Side-chain swaps in a minibinder against a Borrelia cytosolic protein

The target was a cytosolic protein from Borrelia.

Target sequence: MDLQIDNQFNSVFKQDLALTNGINEQKQRLFIFLKTPKGSIKNAPHWGFDYDLAARFAKTSSLTQIKTYLSNIIQDLRIDAINIETTIINKKLNITFEFANDTLNMEIKI

Starting minibinder sequence: SGEEEKRRKELEVLITEIIKKLEKELGIKKFTPKQEEKLRNMMRQQAPLFASKGGLSDEDKLDANVTIYKILLQN

Co-folded model of the target and the binder:
Amino acid sequence: MDLQIDNQFNSVFKQDLALTNGINEQKQRLFIFLKTPKGSIKNAPHWGFDYDLAARFAKTSSLTQIKTYLSNIIQDLRIDAINIETTIINKKLNITFEFANDTLNMEIKI
Amino acid sequence: SGEEEKRRKELEVLITEIIKKLEKELGIKKFTPKQEEKLRNMMRQQAPLFASKGGLSDEDKLDANVTIYKILLQN
Repeated sequence: MDLQIDNQFNSVFKQDLALTNGINEQKQRLFIFLKTPKGSIKNAPHWGFDYDLAARFAKTSSLTQIKTYLSNIIQDLRIDAINIETTIINKKLNITFEFANDTLNMEIKI
Repeated sequence: SGEEEKRRKELEVLITEIIKKLEKELGIKKFTPKQEEKLRNMMRQQAPLFASKGGLSDEDKLDANVTIYKILLQN
């Protein structure tokens, strides 16, 4: 019963975000947004990552459009990332958000 | 300041409500003290996401926060 919840706690809180308080809060906010599918919050249907849009761009190798979408996200969330790298390898979209002294890596199955 | 202290106390009340509702919706009796501490710390850091006056009612904010953390803890 609680084993799945324990595993999710470990997954969510396993990332070491303790290097800087300001960047730690931003990485956490971005992580939460990227893990929340757009439309899944009834009273805030526009909040969340648009997996359908990202999948369509990834299938056509439209990395510039994915990067533009991600740039709008970090701007809207007030994330102080200095660069965004995207790659598509083996049906997976790999995203790296670069900060001054840190990174946030996300892998999204498409 | 007195206004900042009031906002902090209101946030703790909201966090407590979110945690209680989250326990109910996840079907668990109570988070462990360590789990609860980690959740509270995350919620304290992320409060600005739904603190906007131009956004949601208090009830809608509660429901949105419960949904977000439920999704995080379920996948």

Every structure and every effect on binding described here was predicted by computer, and none was measured.

1. The first step made two swaps in the binder, R7K and I18V, and predicted affinity was essentially unchanged. Both positions lay in helix 1, and neither held a lasting contact with the target before or after. The swaps were also conservative, one keeping a positive charge and the other shortening a branched hydrophobic side chain by a carbon, so the interface probably had little to respond to. The starting design remained the running best.

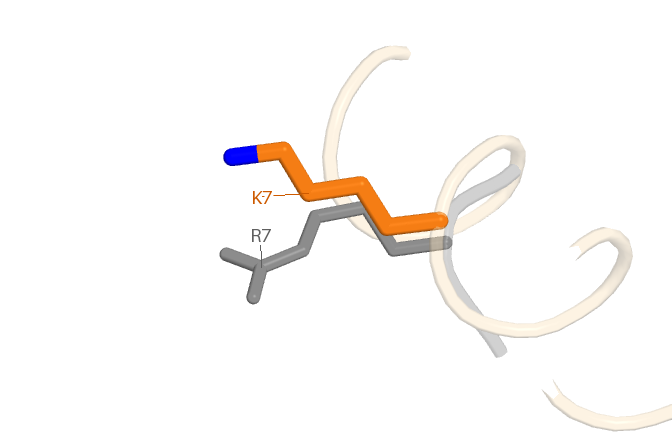
The R7K swap, with no target residue near enough to draw; in the close-ups the old side chain is gray, the new one orange and any target residues blue. Dashes in these pictures mark polar contacts in a single prediction; some don't hold up in repeat predictions, and the text doesn't count them.

2. Q74E, near the end of binder helix 3, lowered predicted affinity. Gln74 had only grazed the target's Gln4 and Gln8, whereas Glu74 made a backbone hydrogen bond with Gln8. Elsewhere, however, the binder's Lys38 came away from target Phe13, and its Gln46 lost a hydrogen bond to the backbone of target Glu25. Those losses along helix 2 may have outweighed the gain at the edge, and the swap was dropped.

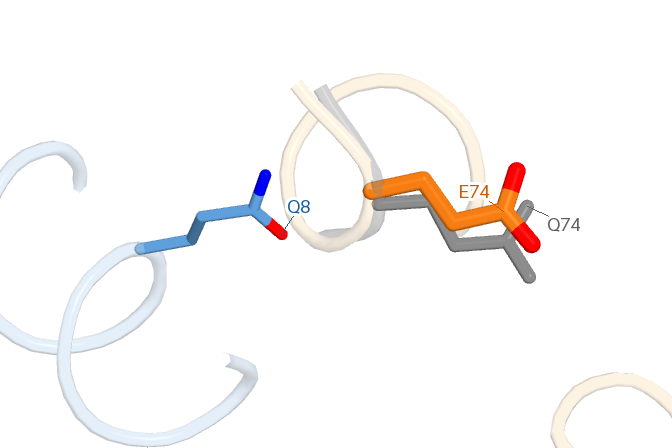
Q74E beside the target's Gln8.

3. With M42H, predicted affinity was far lower. Met42, in binder helix 2, had lain against the target's Phe13, Gln28 and Ile32; with histidine there, the binder could no longer be placed reliably on the target. Methionine is flexible and nonpolar, and a rigid, more polar ring was probably a poor match for this largely hydrophobic patch. Met42 stayed.

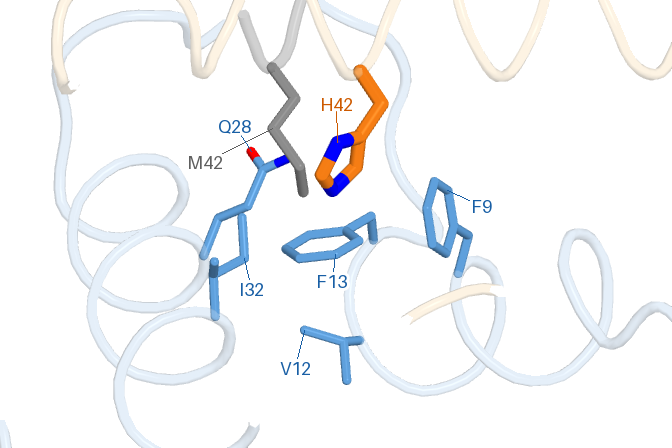
M42H among the target's Phe9, Val12, Phe13, Gln28 and Ile32.

4. K53A and D58R together raised predicted affinity. Position 53 in binder helix 2 and position 58 in helix 3 made no persistent contact with the target in either design, so their contacts did not explain the gain. Alanine favors helices, and both swaps altered the local charge, which left room for an indirect effect, but neither was tested alone. The pair was carried forward in the new running best.

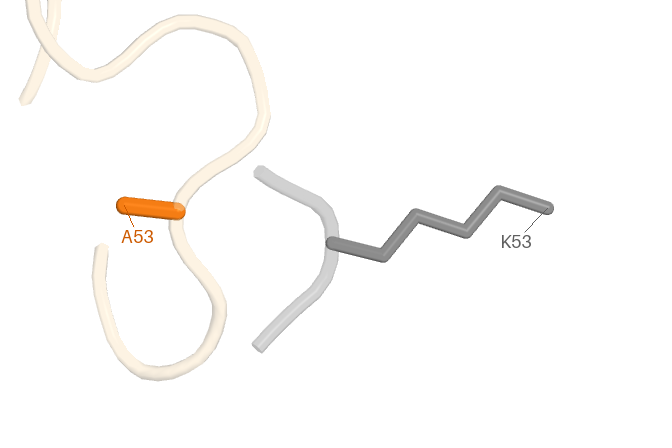
K53A, with the previous binder superimposed on the new pose and no target residue close enough to show.

5. Two swaps in binder helix 3, T67Y and L72W, left predicted affinity much lower than that of the running best. Thr67 had rested on the target's Ile41, and Leu72 against its Val12, Phe31 and Lys35. The variant had no dependable binding pose. Both swaps put a large aromatic ring where a smaller side chain already reached the target, so crowding was a plausible cause, although the blame could not be divided between them. Neither was kept.

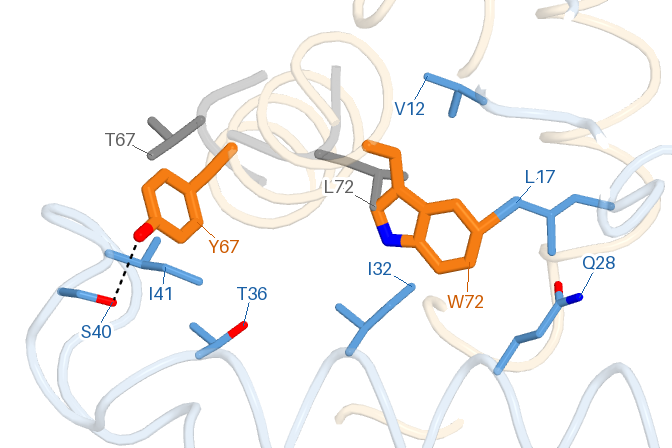
L72W and T67Y, with target residues including Val12, Ile32, Thr36 and Ile41.

6. Predicted affinity was far lower after K38W and D60T. In binder helix 2, Lys38 had lain across the target's Phe9 and Phe13; Trp38 kept Phe9 but exchanged Phe13 for Leu17. In helix 3, Asp60 had hydrogen-bonded to target Asn43, whereas Thr60 touched it without the bond. A carboxylate is a good acceptor for an asparagine amide, and the methylenes of lysine can lie along aromatic rings, so either loss could have mattered. The running best was unchanged.

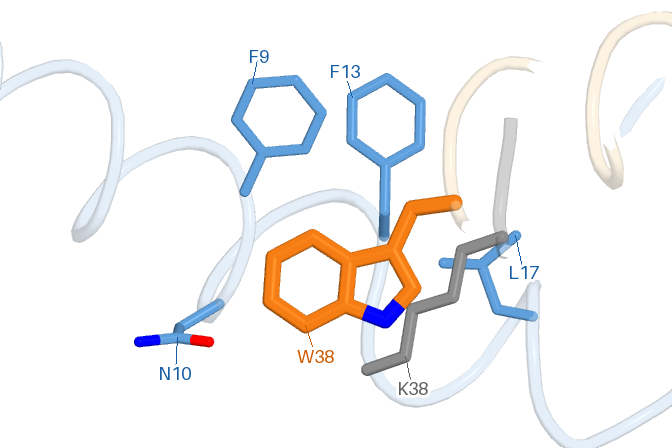
K38W with the target's Phe9, Asn10, Phe13 and Leu17.

7. Pairing Q35S with I71E lowered predicted affinity sharply. Gln35, in binder helix 2, had hydrogen-bonded to the target's Asp6 while leaning on its Phe9, and Ile71, in helix 3, had sat against target Pro37. No trustworthy complex emerged for the variant. Serine was probably too short to do both of glutamine's jobs, and glutamate brought a charge to a nonpolar contact, but this step could not separate the two. Both were discarded.

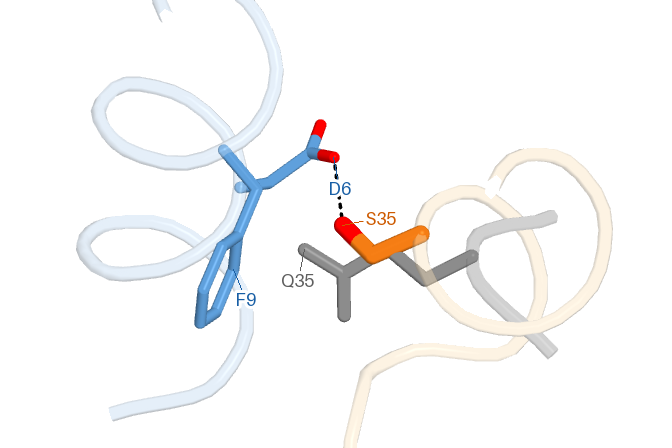
Q35S next to the target's Asp6 and Phe9.

8. Y69F and Q74S, both in binder helix 3, gave lower predicted affinity. Tyr69 had only brushed target Ile32, and Phe69 made no regular contact; Ser74 kept a faint touch on target Gln8 but not on Gln4. The clearer changes were at their neighbors. The binder's Thr67 left target Ile41, and its Leu72 moved off target Val12 and Phe31 and onto Ile32. This suggested that lightly engaged residues could influence how the helix was seated. The pair was set aside.

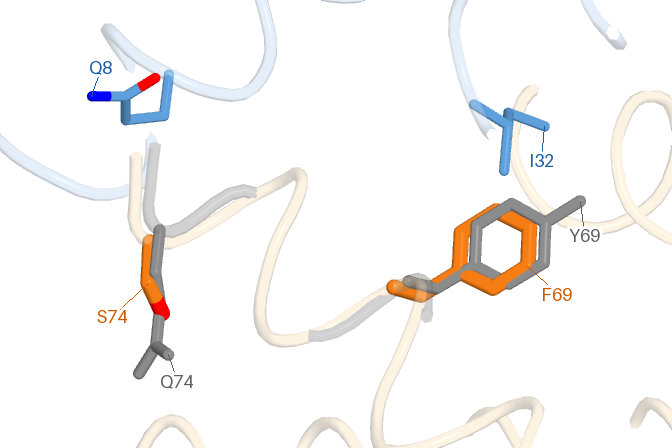
Q74S and Y69F with the target's Gln8 and Ile32.

9. The single swap A64F brought a much lower predicted affinity. Ala64, in binder helix 3, had just reached the target's Ile41. Phe64 pressed against Ile41, Ala44 and Trp47, and the binder's Phe50 also picked up target Ile32. The added contacts did not account for the result. One possibility was that the ring took up room the two proteins needed to settle closely together, a reminder that more contact need not mean a better fit. Alanine was retained.

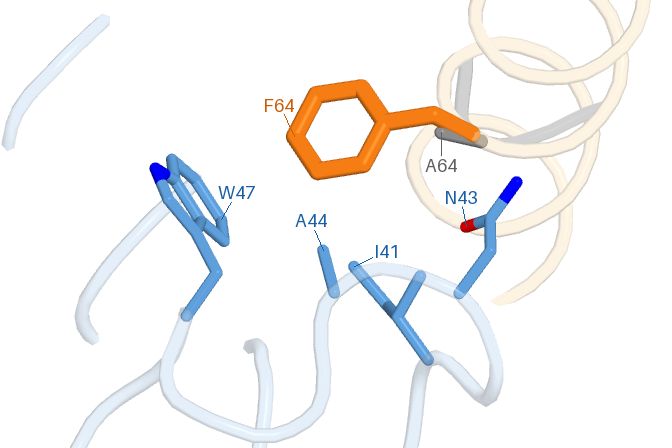
A64F against the target's Ile41, Asn43, Ala44 and Trp47.

10. When L26S was combined with L72Q, predicted affinity came out far lower. Leu26, in binder helix 1, had made glancing contact with the target's Met1 and Ile5, while Leu72 had nestled against its Val12, Phe31 and Lys35. With both leucines made polar, the binder's position became uncertain. Leu72 was the more engaged and therefore the likelier loss, though a contribution from Leu26 could not be excluded. Both leucines stayed.

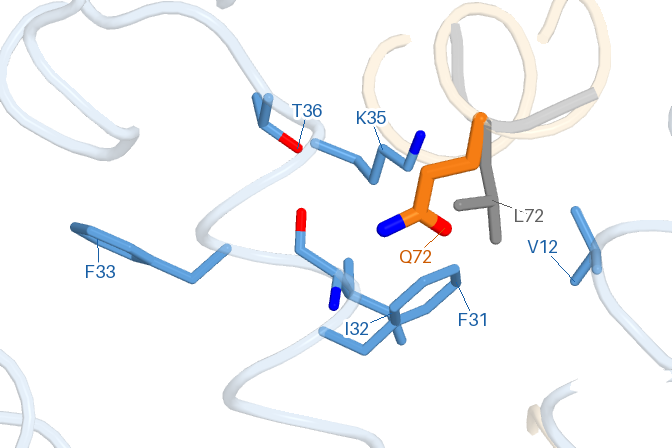
L72Q, with the variant overlaid on the earlier design's pose, near target residues including Val12, Phe31, Ile32 and Lys35.

11. N41Q and F50I, both in binder helix 2, gave higher predicted affinity. Asn41 had made no consistent contact, and the longer Gln41 just reached target Ala18. Ile50 met the same target residues as Phe50 had, namely Ile41, Ala44 and Trp47, with less bulk. Nearby, the binder's Leu49 took over from its Gln46 in packing against target Ile32. Extra reach at 41 or an easier fit at 50 could have helped, and both swaps entered the running best without either being isolated.

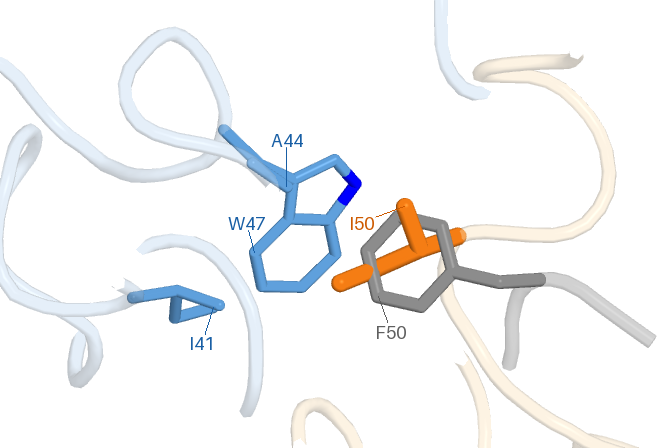
F50I with the target's Ile41, Ala44 and Trp47.

12. Q35W lowered predicted affinity by a wide margin. The binder's Gln35 had linked target Asp6 and Phe9, and the tryptophan variant could not be positioned with confidence. An indole might seem a good partner for a phenylalanine, but it probably could not reproduce the geometry of a slim, flexible amide. Together with the less clear-cut serine result in step 7, this suggested that both shape and hydrogen bonding mattered here. Gln35 was kept.

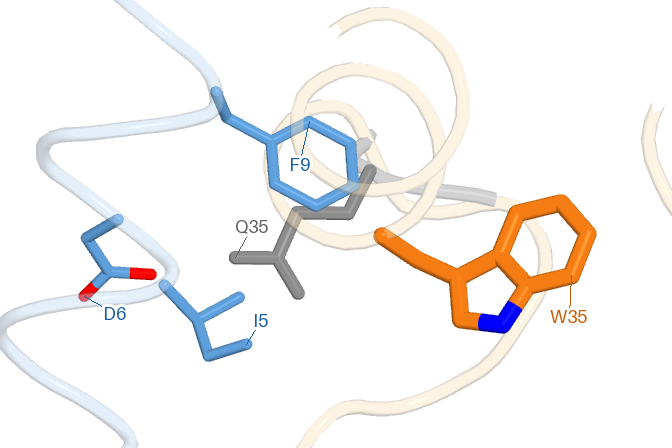
Q35W, with the variant superimposed on the earlier design's pose, beside the target's Ile5, Asp6 and Phe9.

13. With M42N and L73T, predicted affinity was far below that of the running best. The binder's Met42 had covered target Phe13, Gln28 and Ile32, and its Leu73, in helix 3, had leaned on target Phe9. No reliable pose remained. Both replacements were shorter and more polar, and probably left hydrophobic surface poorly covered. Step 3 had shown that position 42 was sensitive, but did not establish its share here. Neither swap went forward.

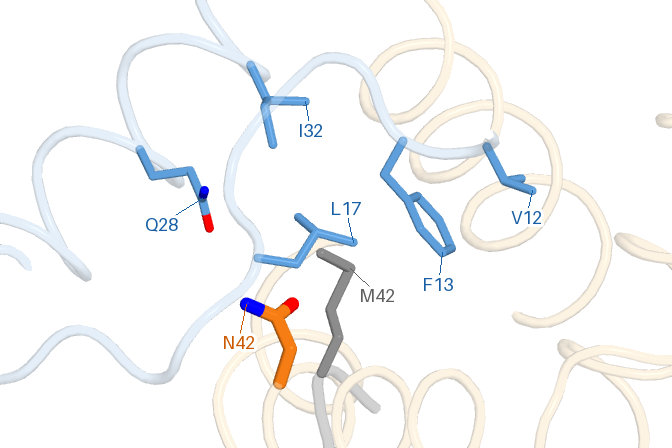
M42N amid the target's Val12, Phe13, Leu17, Gln28 and Ile32.

14. L73V on its own resulted in lower predicted affinity. The binder's Val73 still met target Phe9, as Leu73 had, so no lost partner explained the drop. Valine is shorter and branches closer to the backbone, and it may have fitted the ring less snugly or suited the helix less well. The running best kept leucine.

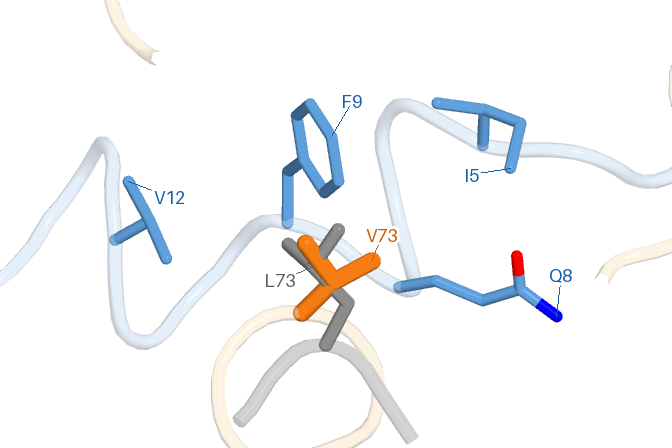
L73V with the target's Ile5, Gln8, Phe9 and Val12.

15. Predicted affinity was higher with G55L. Gly55, in the loop between binder helices 2 and 3, had had no stable hold on the target, whereas Leu55 lay against its Asn43 and Ala44. The surroundings adjusted too: the binder's Gln46 regained target Ile32, its Leu49 reached target Arg29, and its Ser52 hydrogen-bonded to target Trp47. In exchange, binder Ile50 left Ala44 and Trp47, and binder Asp60 lost a backbone hydrogen bond with Asn43. The leucine probably helped by covering surface that glycine could not, perhaps aided by the repacking. This design became the running best.

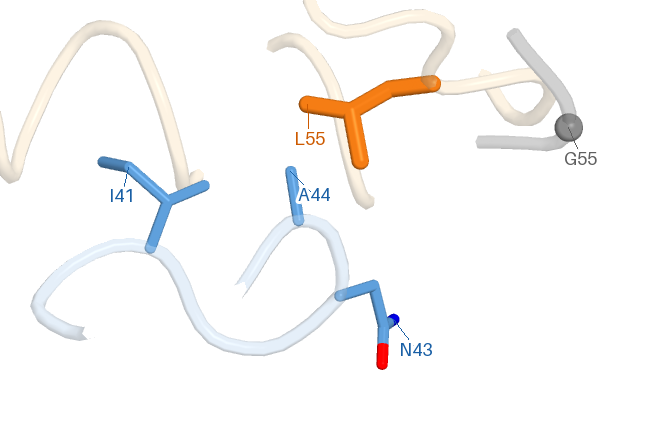
G55L, with the previous binder overlaid on the new pose, beside the target's Ile41, Asn43 and Ala44.

16. A64W together with N75H gave a far lower predicted affinity. The binder's Ala64 by now sat directly against target Ile41, while its terminal Asn75 only skimmed target Gln8 and Lys35. The variant's placement was unreliable. Since phenylalanine alone at position 64 had been costly in step 9, the still larger tryptophan was the natural suspect, although His75 was never tested separately. Both swaps were dropped.

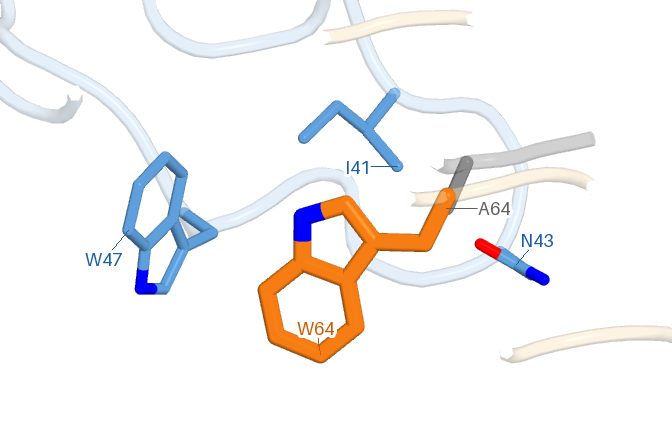
A64W with the target's Ile41, Asn43 and Trp47.

17. T16D, in binder helix 1, lowered predicted affinity greatly. Neither Thr16 nor Asp16 kept up any contact with the target, so the interface offered no explanation. Aspartate is generally unfavorable within a helix, but an effect on the binder's own fold was only conjecture. The running best retained threonine.

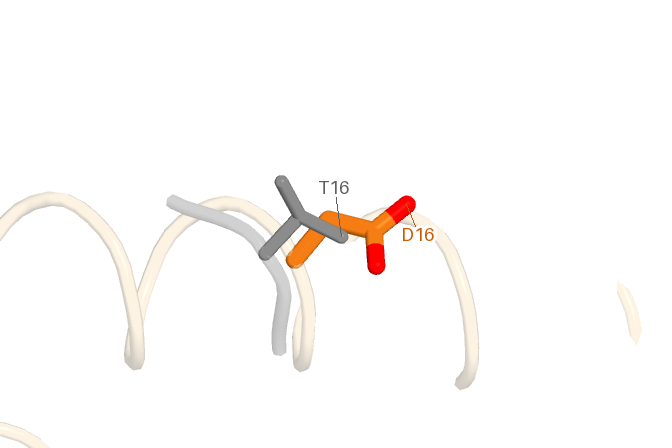
T16D, with no target residue near enough to be shown.

18. T16D and Q74E together left predicted affinity about level with the running best. Binder position 16 again stayed clear of the target, Glu74 grazed target Gln4 but no longer Gln8, and the binder's Lys38 lost its contact with target Phe9. Each swap had been unfavorable alone, T16D in step 17 and Q74E on the starting design, and the contacts did not explain why the pair was tolerated. That argued against any firm rule about aspartate at position 16. The pair was not adopted.

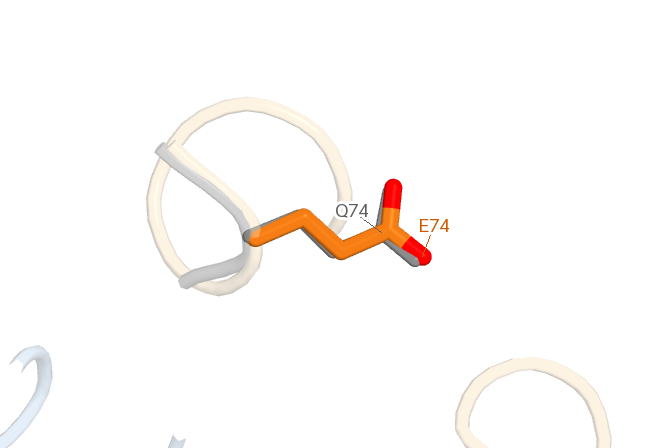
Q74E, with no target residue within drawing distance.

The best design overall came from step 15. It carried N41Q, F50I, K53A, G55L and D58R, its interface was confidently modelled, and its predicted affinity was far higher than that of the starting design.

Final sequence: SGEEEKRRKELEVLITEIIKKLEKELGIKKFTPKQEEKLRQMMRQQAPLIASAGLLSREDKLDANVTIYKILLQN

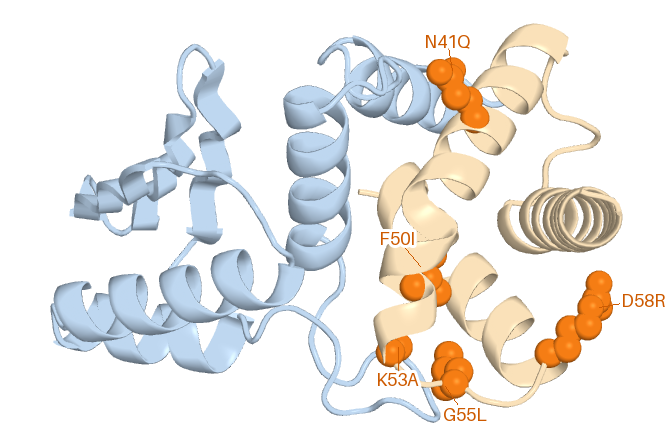
The whole final complex, with the target pale blue, the binder pale orange and the side chains that differ from the start as orange spheres.

The predictions favored a binder that covered the target's hydrophobic surface with moderately sized nonpolar side chains, mostly from helices 2 and 3. Single swaps supported methionine at 42, against target Phe13, Gln28 and Ile32, and leucine at 73, which joined the binder's Phe31 and Leu39 around target Phe9. Paired swaps were consistent with a need for leucine at 72, against target Val12, Phe31 and Lys35. The binder's Leu49, Ala53 and Ile68 gathered around target Trp47, and leucine at loop position 55, on target Asn43 and Ala44, was the only gain traced to a single swap.

Among the polar contacts, the predictions favored glutamine at 35, hydrogen-bonded to target Asp6. The best design also bonded its Gln46 to target Gln28 and the Glu25 backbone, its Asp60 to Asn43, its Ser52 to Trp47 and its Gln41 to the Ala18 backbone, although none of those binder positions was tested alone. What the predictions counted against was a large ring in place of the small Ala64 facing target Ile41, tryptophan at 35 and histidine at 42. With less certainty about the individual swaps, they also disfavored making the existing hydrophobic contacts polar or forcing aromatic bulk into places that were already filled.